Side-chain replacements in a minibinder against a 3'-5' exoribonuclease

The target is a 3'-5' exoribonuclease, with the sequence: MRYFLDTEFNGFCGDLISIALVPEDERQTPFYAAIECSSPTPWVVEHVLPVLKIEPVPRTRVADLFADYLSDDPRPVLVADWPEDIAHAARLLVTGPGLMKPVRNIRFELVDGELVSSGASSAVPHNAYHDALRLRADVLAYEARLAM

The starting binder, 91 residues long, is: MTFDDLESLIADAGFEVKEVGRDPDGNTVEFVFEVGDFIVIVTVETDPDDPARFYIDIDIYFDDDDDDDDEVFKALSIIVFLVHALLRRRR

Computed backbone of the complex, before any changes:
Amino acid sequence: MRYFLDTEFNGFCGDLISIALVPEDERQTPFYAAIECSSPTPWVVEHVLPVLKIEPVPRTRVADLFADYLSDDPRPVLVADWPEDIAHAARLLVTGPGLMKPVRNIRFELVDGELVSSGASSAVPHNAYHDALRLRADVLAYEARLAM
Amino acid sequence: MTFDDLESLIADAGFEVKEVGRDPDGNTVEFVFEVGDFIVIVTVETDPDDPARFYIDIDIYFDDDDDDDDEVFKALSIIVFLVHALLRRRR
Repeated sequence: MRYFLDTEFNGFCGDLISIALVPEDERQTPFYAAIECSSPTPWVVEHVLPVLKIEPVPRTRVADLFADYLSDDPRPVLVADWPEDIAHAARLLVTGPGLMKPVRNIRFELVDGELVSSGASSAVPHNAYHDALRLRADVLAYEARLAM
Repeated sequence: MTFDDLESLIADAGFEVKEVGRDPDGNTVEFVFEVGDFIVIVTVETDPDDPARFYIDIDIYFDDDDDDDDEVFKALSIIVFLVHALLRRRR
């Protein structure tokens, strides 16, 4: 199944702050988790942390929850519009010796965010869950236009 | 821009590519990297019907007791960023 992926992180190549998976099937519960950021940049302090809306937990716990969330899917497809989102998701799956096995056959789909964009903002910009909801809406609308 | 161009960009960035595989139709390329104690296999596939999109399969294999997954993150970030830049340049 497809999951629309978004992350927030602490500057370029910075530590992961939050991650969301929004399933294409709206009947499935989304995934949203956050990690405490010990040395946030000024921009993260101003724009990301105030809208987080979830209590942070240790990174190792997020990695376990993320792998567990995907473990029942025989072929998860993570769709993102930014390459660092994919890198953060892939790294979370390297949570210890052998842990990668539950989510083998994961596929990433990178979309051109400028081509798929409707121009609409997410309901809560810089919140990974709401930004992933916006991504799902934009990608599905784009695909509907292609099918014409 | 072609997968040959992507291979050249990866080599110019200083990554050691252990193996490269290509589909005869030119839509798929597979890179095998050795990154520290990890073997990272990245497959990039273009969508012939949608220039706004491509697919990335990432398989990561590692030995026990790995304590430096930051190198894997940096390598994956750079590879995906290069593929994204290649996709945008085709516009």

The binder's fourth strand pairs with the target strand that runs from Arg107 to Val111, while its second helix lies against the target helix that includes Pro83, Ala87 and Arg91. All structures and effects on binding here are computed estimates, not laboratory measurements. Each step is compared with the parent sequence, meaning the best design so far.

The first step puts threonine in place of Ile56, in the binder's fourth strand, and is predicted to impair binding. Isoleucine pairs its backbone with the target's Phe108 and rests its side chain on Leu110. The variant cannot be placed reliably on the target, perhaps because the smaller, polar threonine covers this hydrophobic spot poorly.

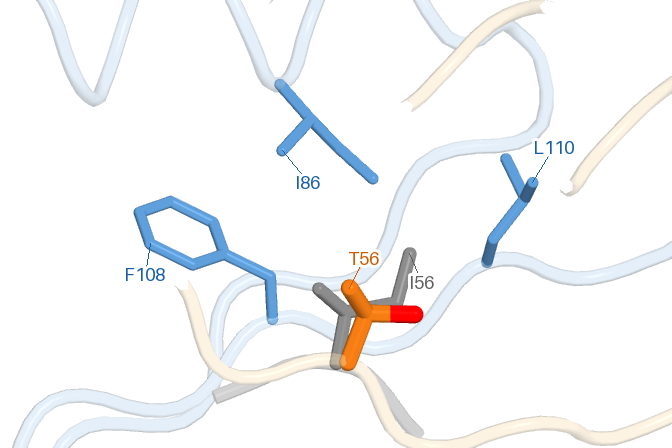
Threonine (new, orange) in place of Ile56 (old, gray), with the target's Ile86, Phe108 and Leu110 in blue. Here and below, any dashes link polar atoms that lie close in one sampled model; the description keeps to bonds found in a majority of the models.

With glutamate in place of Ala52 and lysine in place of Phe62, both in binder loops, predicted affinity decreases. Ala52 makes a backbone hydrogen bond to the target's Asp112 and touches Leu115 and Tyr142, while Phe62 covers the stretch from Val94 to Met100. No dependable complex emerges. Either new charge could be unwelcome on these largely nonpolar surfaces.

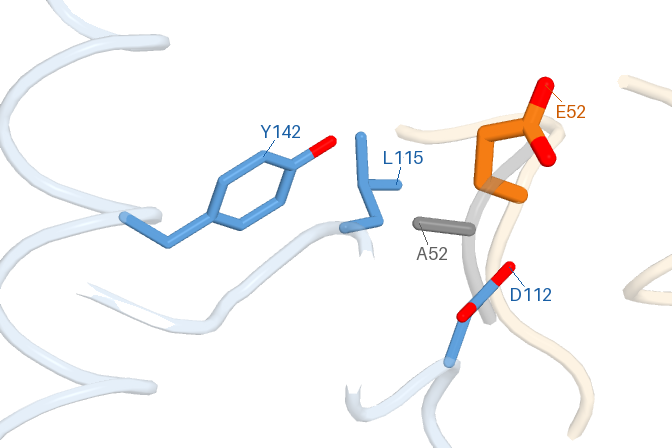
Glutamate in place of Ala52, near the target's Asp112, Leu115 and Tyr142.

Next come tryptophan in place of Arg53, in the fourth strand, and serine in place of Arg88, in the second helix. Predicted binding is weaker. Arg53 forms salt bridges with the target's Glu109 and Glu143, whereas Arg88 only grazes Asp112 and Glu114. The variant's position is uncertain; losing the bridges is a plausible cause, though the pair cannot establish it.

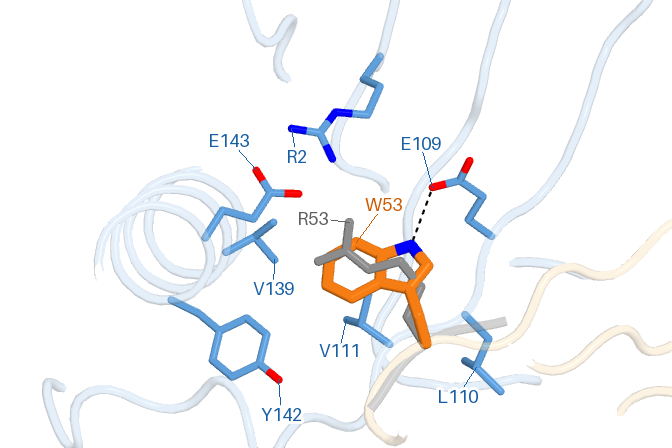
Tryptophan in place of Arg53, with target residues including Glu109, Tyr142 and Glu143.

Aspartate in place of the binder's Tyr55 is predicted to impair binding. The tyrosine, also in the fourth strand, lies against the target's Glu109. No trustworthy arrangement is found for the aspartate variant, which would presumably bring two negative charges together.

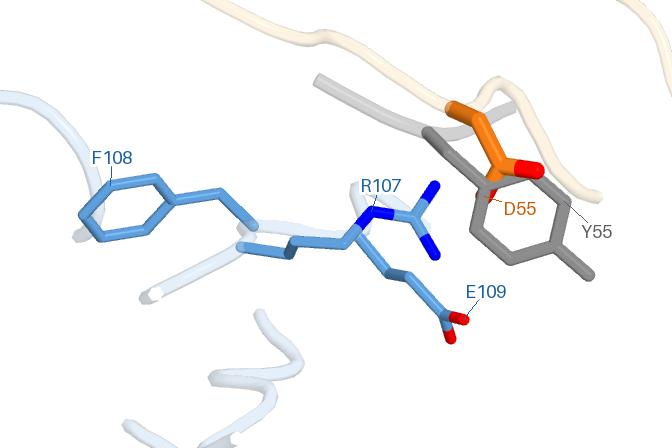
Aspartate in place of Tyr55, beside the target's Arg107, Phe108 and Glu109.

With phenylalanine in place of Thr46, in the binder's third strand, predicted affinity increases. Neither residue makes lasting contact with the target, but the binder's Leu76 now meets the target's Ala87, and its Leu87 meets Val111 and Asp112. The effect seems indirect, possibly through how the binder supports its helix. Phe46 enters the parent sequence.

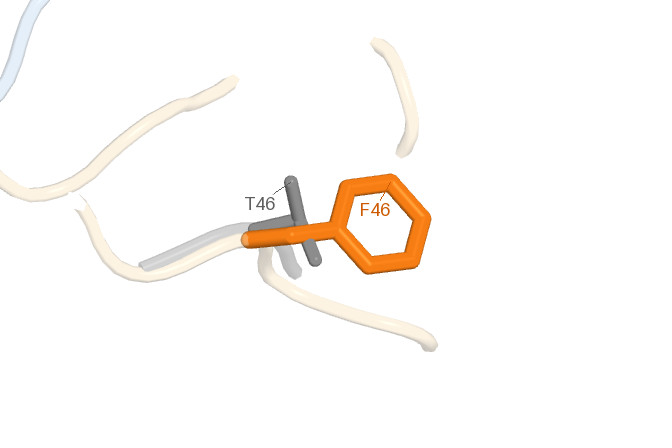
Phenylalanine in place of Thr46, with no target residue near enough to be shown.

The next step combines aspartate in place of Glu45, in the third strand, with tryptophan in place of Ser77, in the second helix. Predicted binding is much weaker. Glu45 forms a salt bridge with the target's Arg107, and Ser77 just brushes Cys13, Glu84 and Ala87. The complex is no longer modelled with confidence. A shorter acid might fall short of the arginine, or the large indole might crowd the helices apart.

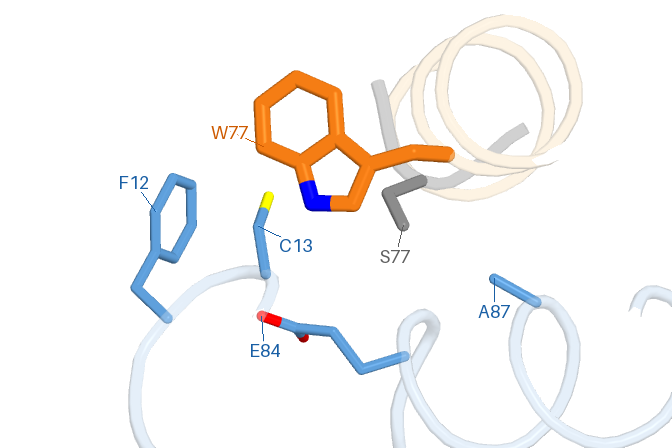
Tryptophan in place of Ser77, among the target's Phe12, Cys13, Glu84 and Ala87.

Valine in place of the binder's Phe54 is predicted to improve binding. Both residues pair their backbone with the target's Leu110, but valine adds side-chain contact with it. Its compact, branched shape favors strands and probably fits better here. Elsewhere, the binder's Phe62 gains a backbone hydrogen bond to the target's Gly98, while its Arg91 stops resting on Asp112 and Leu115. Val54 is kept.

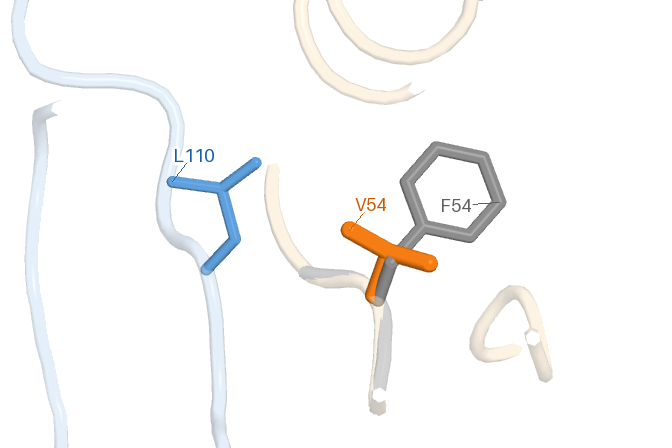
Valine in place of Phe54, next to the target's Leu110.

Glutamine in place of Asp70, in the binder's second helix, leaves predicted affinity essentially unchanged. A salt bridge with the target's Arg91 becomes a hydrogen bond, suggesting that a neutral polar partner suffices. The parent sequence retains Asp70.

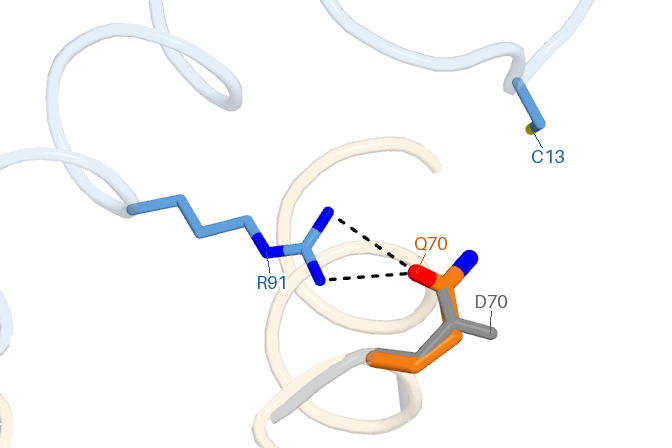
Glutamine in place of Asp70, with the target's Cys13 and Arg91.

Aspartate in place of Tyr55 returns, now on a parent sequence carrying Phe46 and Val54, and predicted affinity decreases sharply. Tyrosine lies across the target's Arg107 and Glu109; aspartate gives up both contacts and puts its charge near Glu109. The binder's Phe62 also loses its bond to Gly98. Lost packing and repulsion would together account for both results with this replacement.

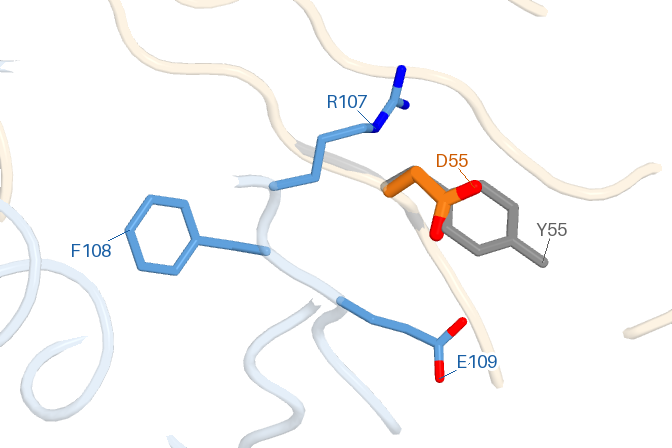
Aspartate in place of Tyr55, alongside the target strand from Arg107 to Glu109.

With phenylalanine in place of the binder's Arg53, predicted binding is weaker. The ring finds the target's Val111, Val139 and Tyr142, but the salt bridges to Glu109 and Glu143 disappear. Those bridges appear to be worth more than the hydrophobic contact, even though arginine sits near the target's positively charged Arg2.

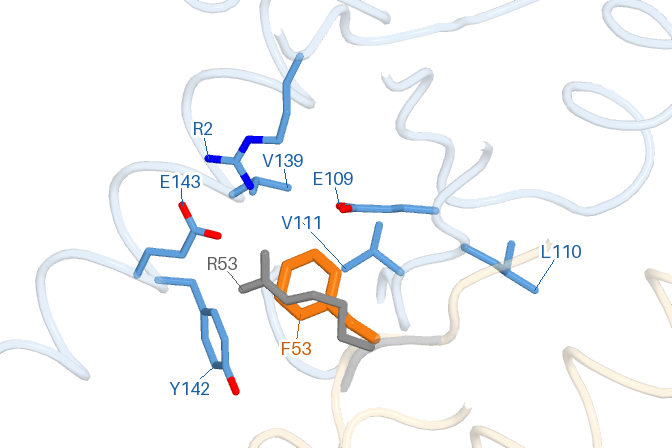
Phenylalanine in place of Arg53, with target residues including Glu109, Val111, Val139, Tyr142 and Glu143.

Glutamine in place of the binder's Glu45 makes little difference to predicted binding, and the parent sequence stands. The salt bridge with the target's Arg107 fades to a glancing touch. That bridge seems dispensable, which casts some suspicion on the tryptophan in the earlier pairing of Asp45 with Trp77.

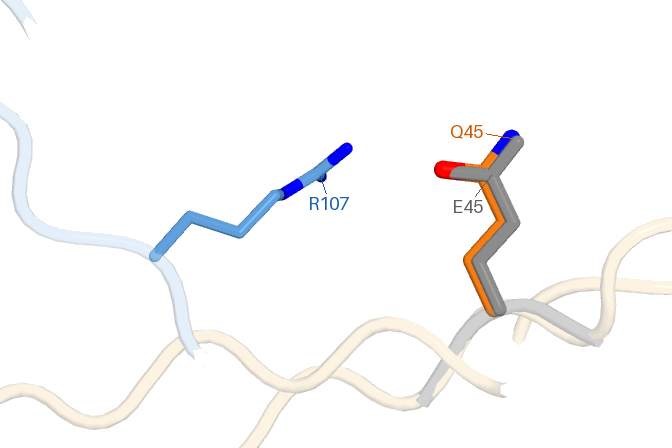
Glutamine in place of Glu45, near the target's Arg107.

Histidine in place of Val54, together with asparagine in place of Ile60, is predicted to impair binding severely. In the parent sequence these fourth-strand residues touch the target's Leu110, and its Val94 and Met100, respectively. The variant has no reliable placement. Both replacements bring polar groups to hydrophobic surfaces, and either could be responsible.

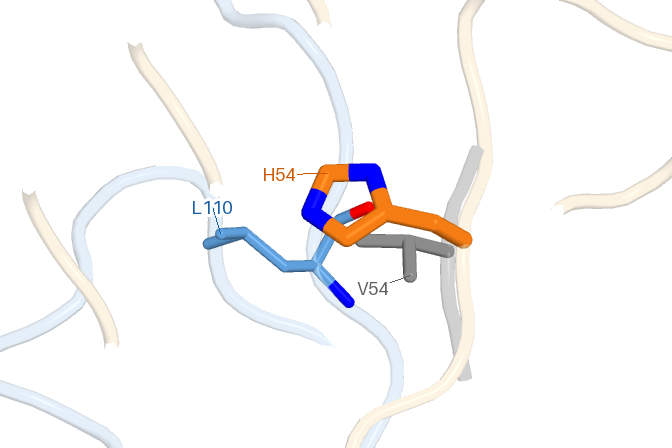
Histidine in place of Val54, beside the target's Leu110.

With tryptophan in place of Arg91, the binder's C-terminal residue, predicted affinity decreases. Arginine forms salt bridges with the target's Asp112 and Glu114, while tryptophan finds no stable contact. The binder's Leu87 also leaves the target's Leu110 and Val111, so the positive charge may help hold down the end of the helix.

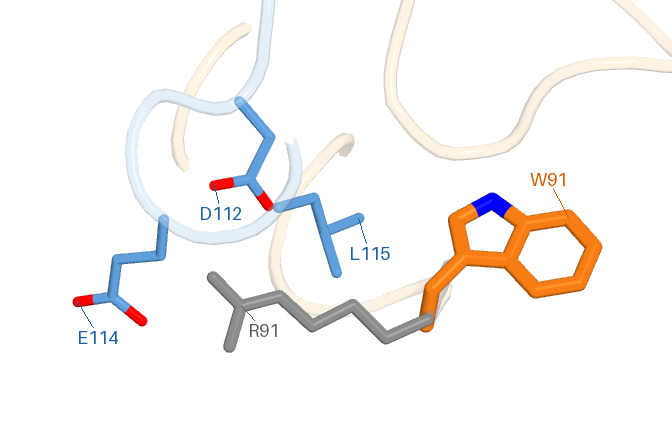
Tryptophan in place of the binder's Arg91, near the target's Asp112, Glu114 and Leu115.

Tyrosine in place of Arg53, combined with serine in place of Arg88, is predicted to impair binding. Tyrosine touches the target's Val111 and Tyr142 and hydrogen-bonds to Glu143, but cannot form arginine's salt bridges. Serine forfeits the bridge that the binder's Arg88 now makes with Glu114. Every aromatic tried at position 53 accompanies a predicted loss, although only phenylalanine is tested alone.

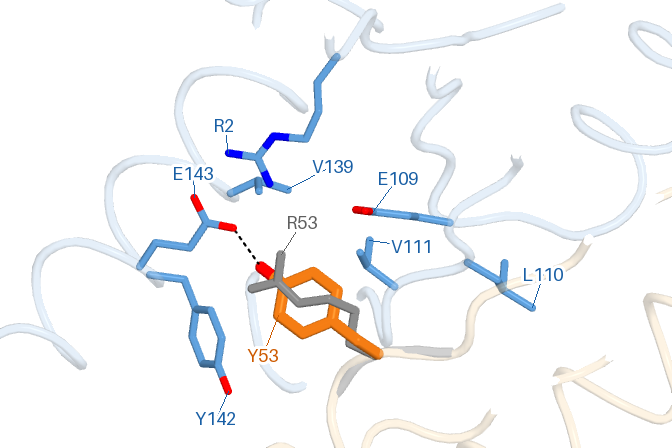
Tyrosine in place of Arg53, with target residues including Glu109, Val111, Tyr142 and Glu143.

Another step puts leucine in place of Ile58, in the fourth strand, and leucine in place of Val72, in the second helix. Predicted binding is stronger. Leu58 keeps contact with the target's Phe108 but loses Ala90, and Leu72 skims Val94, where valine had no lasting partner. The binder's Phe81 gains contact with Glu84, while its Ile56 slips off Leu110. These small shifts do not clearly explain the result. Both leucines are carried forward.

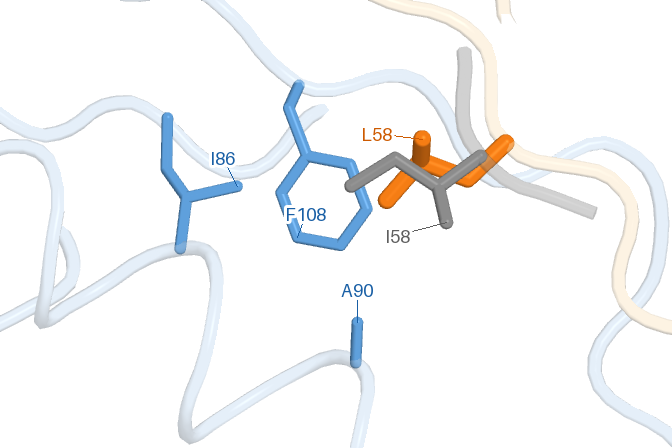
Leucine in place of Ile58, with the target's Ile86, Ala90 and Phe108.

With tryptophan in place of Asp57, in the fourth strand, and tryptophan in place of Phe73, in the second helix, predicted affinity decreases greatly. Asp57 forms salt bridges with the target's Arg75 and Arg107; Trp57 merely leans on Arg107. Trp73 keeps the target's Cys13, His88 and Arg91 but loses Ala87. The binder's Glu45 loses its bridge to Arg107 as well. Lost charge pairing, excess bulk or both may be at work.

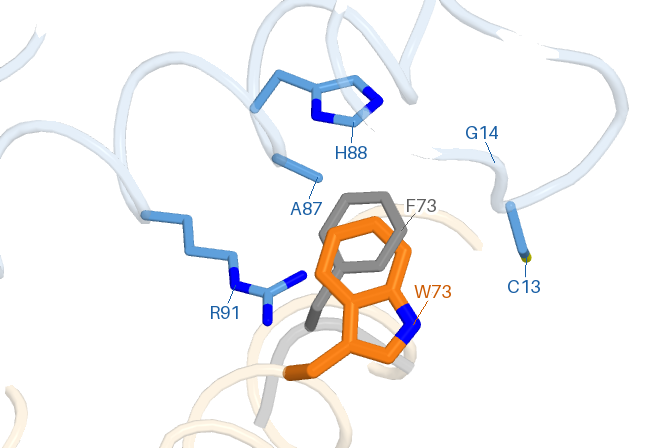
Tryptophan in place of Phe73, among the target's Cys13, Ala87, His88 and Arg91.

Valine in place of Ser77 and serine in place of Phe81, a turn apart in the binder's second helix, are predicted to improve binding. Valine settles against the target's Cys13 and Glu84, where serine only brushed Ala87. Ser81 keeps Pro83 but gives up phenylalanine's contacts with Trp82 and Glu84, and the binder's Ile56 regains Leu110. Redistributing the bulk may seat the helix better, though neither replacement can be credited alone. Both are kept.

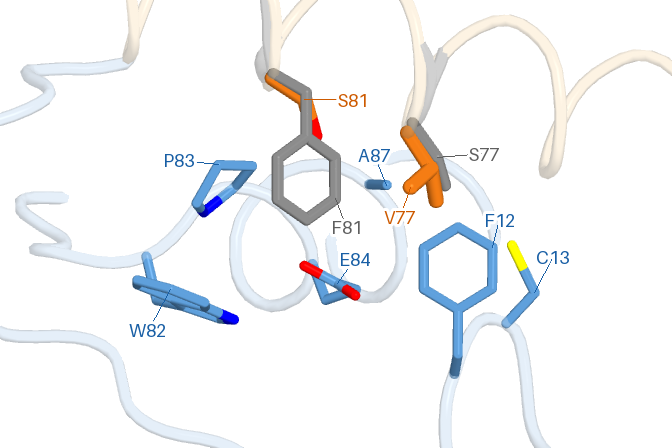
Valine in place of Ser77 and serine in place of Phe81, with the target's Cys13, Trp82, Pro83 and Glu84.

The best design overall carries Phe46, Val54, Leu58, Leu72, Val77 and Ser81. Its interface is modelled confidently, and its predicted binding is much stronger than that of the starting binder.

Its sequence is: MTFDDLESLIADAGFEVKEVGRDPDGNTVEFVFEVGDFIVIVTVEFDPDDPARVYIDLDIYFDDDDDDDDELFKALVIIVSLVHALLRRRR

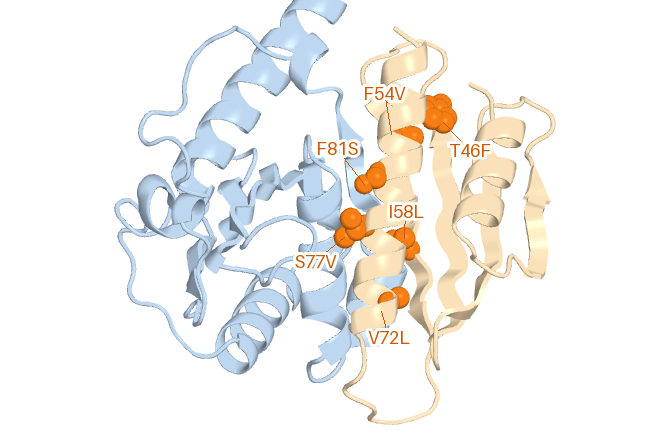
The final complex, with the target in pale blue, the binder in pale orange and the replaced side chains as orange spheres.

For this target, the predictions favor a strand paired with Phe108 and Leu110, carrying aliphatic side chains at binder positions 54, 56, 58 and 60. The intervening positions suit the target's charges: Arg53 for Glu109 and Glu143, Tyr55 across Arg107 and Glu109, and Asp57 for Arg107. Along the binder's helix, the favored design keeps Phe73, pairs a modest Val77 with a small Ser81, and ends with arginines facing the target's Asp112 and Glu114. Positions 45 and 70 each tolerate glutamine, and Phe46 suggests that residues away from the interface matter too.

The predictions argue against an acid at binder position 55, aromatics in place of its Arg53 or Arg91, and polar groups on the hydrophobic face of the strand. Tryptophan at 57, 73 or 77 and charges at 52 or 62 also look risky, though that evidence comes only from paired replacements.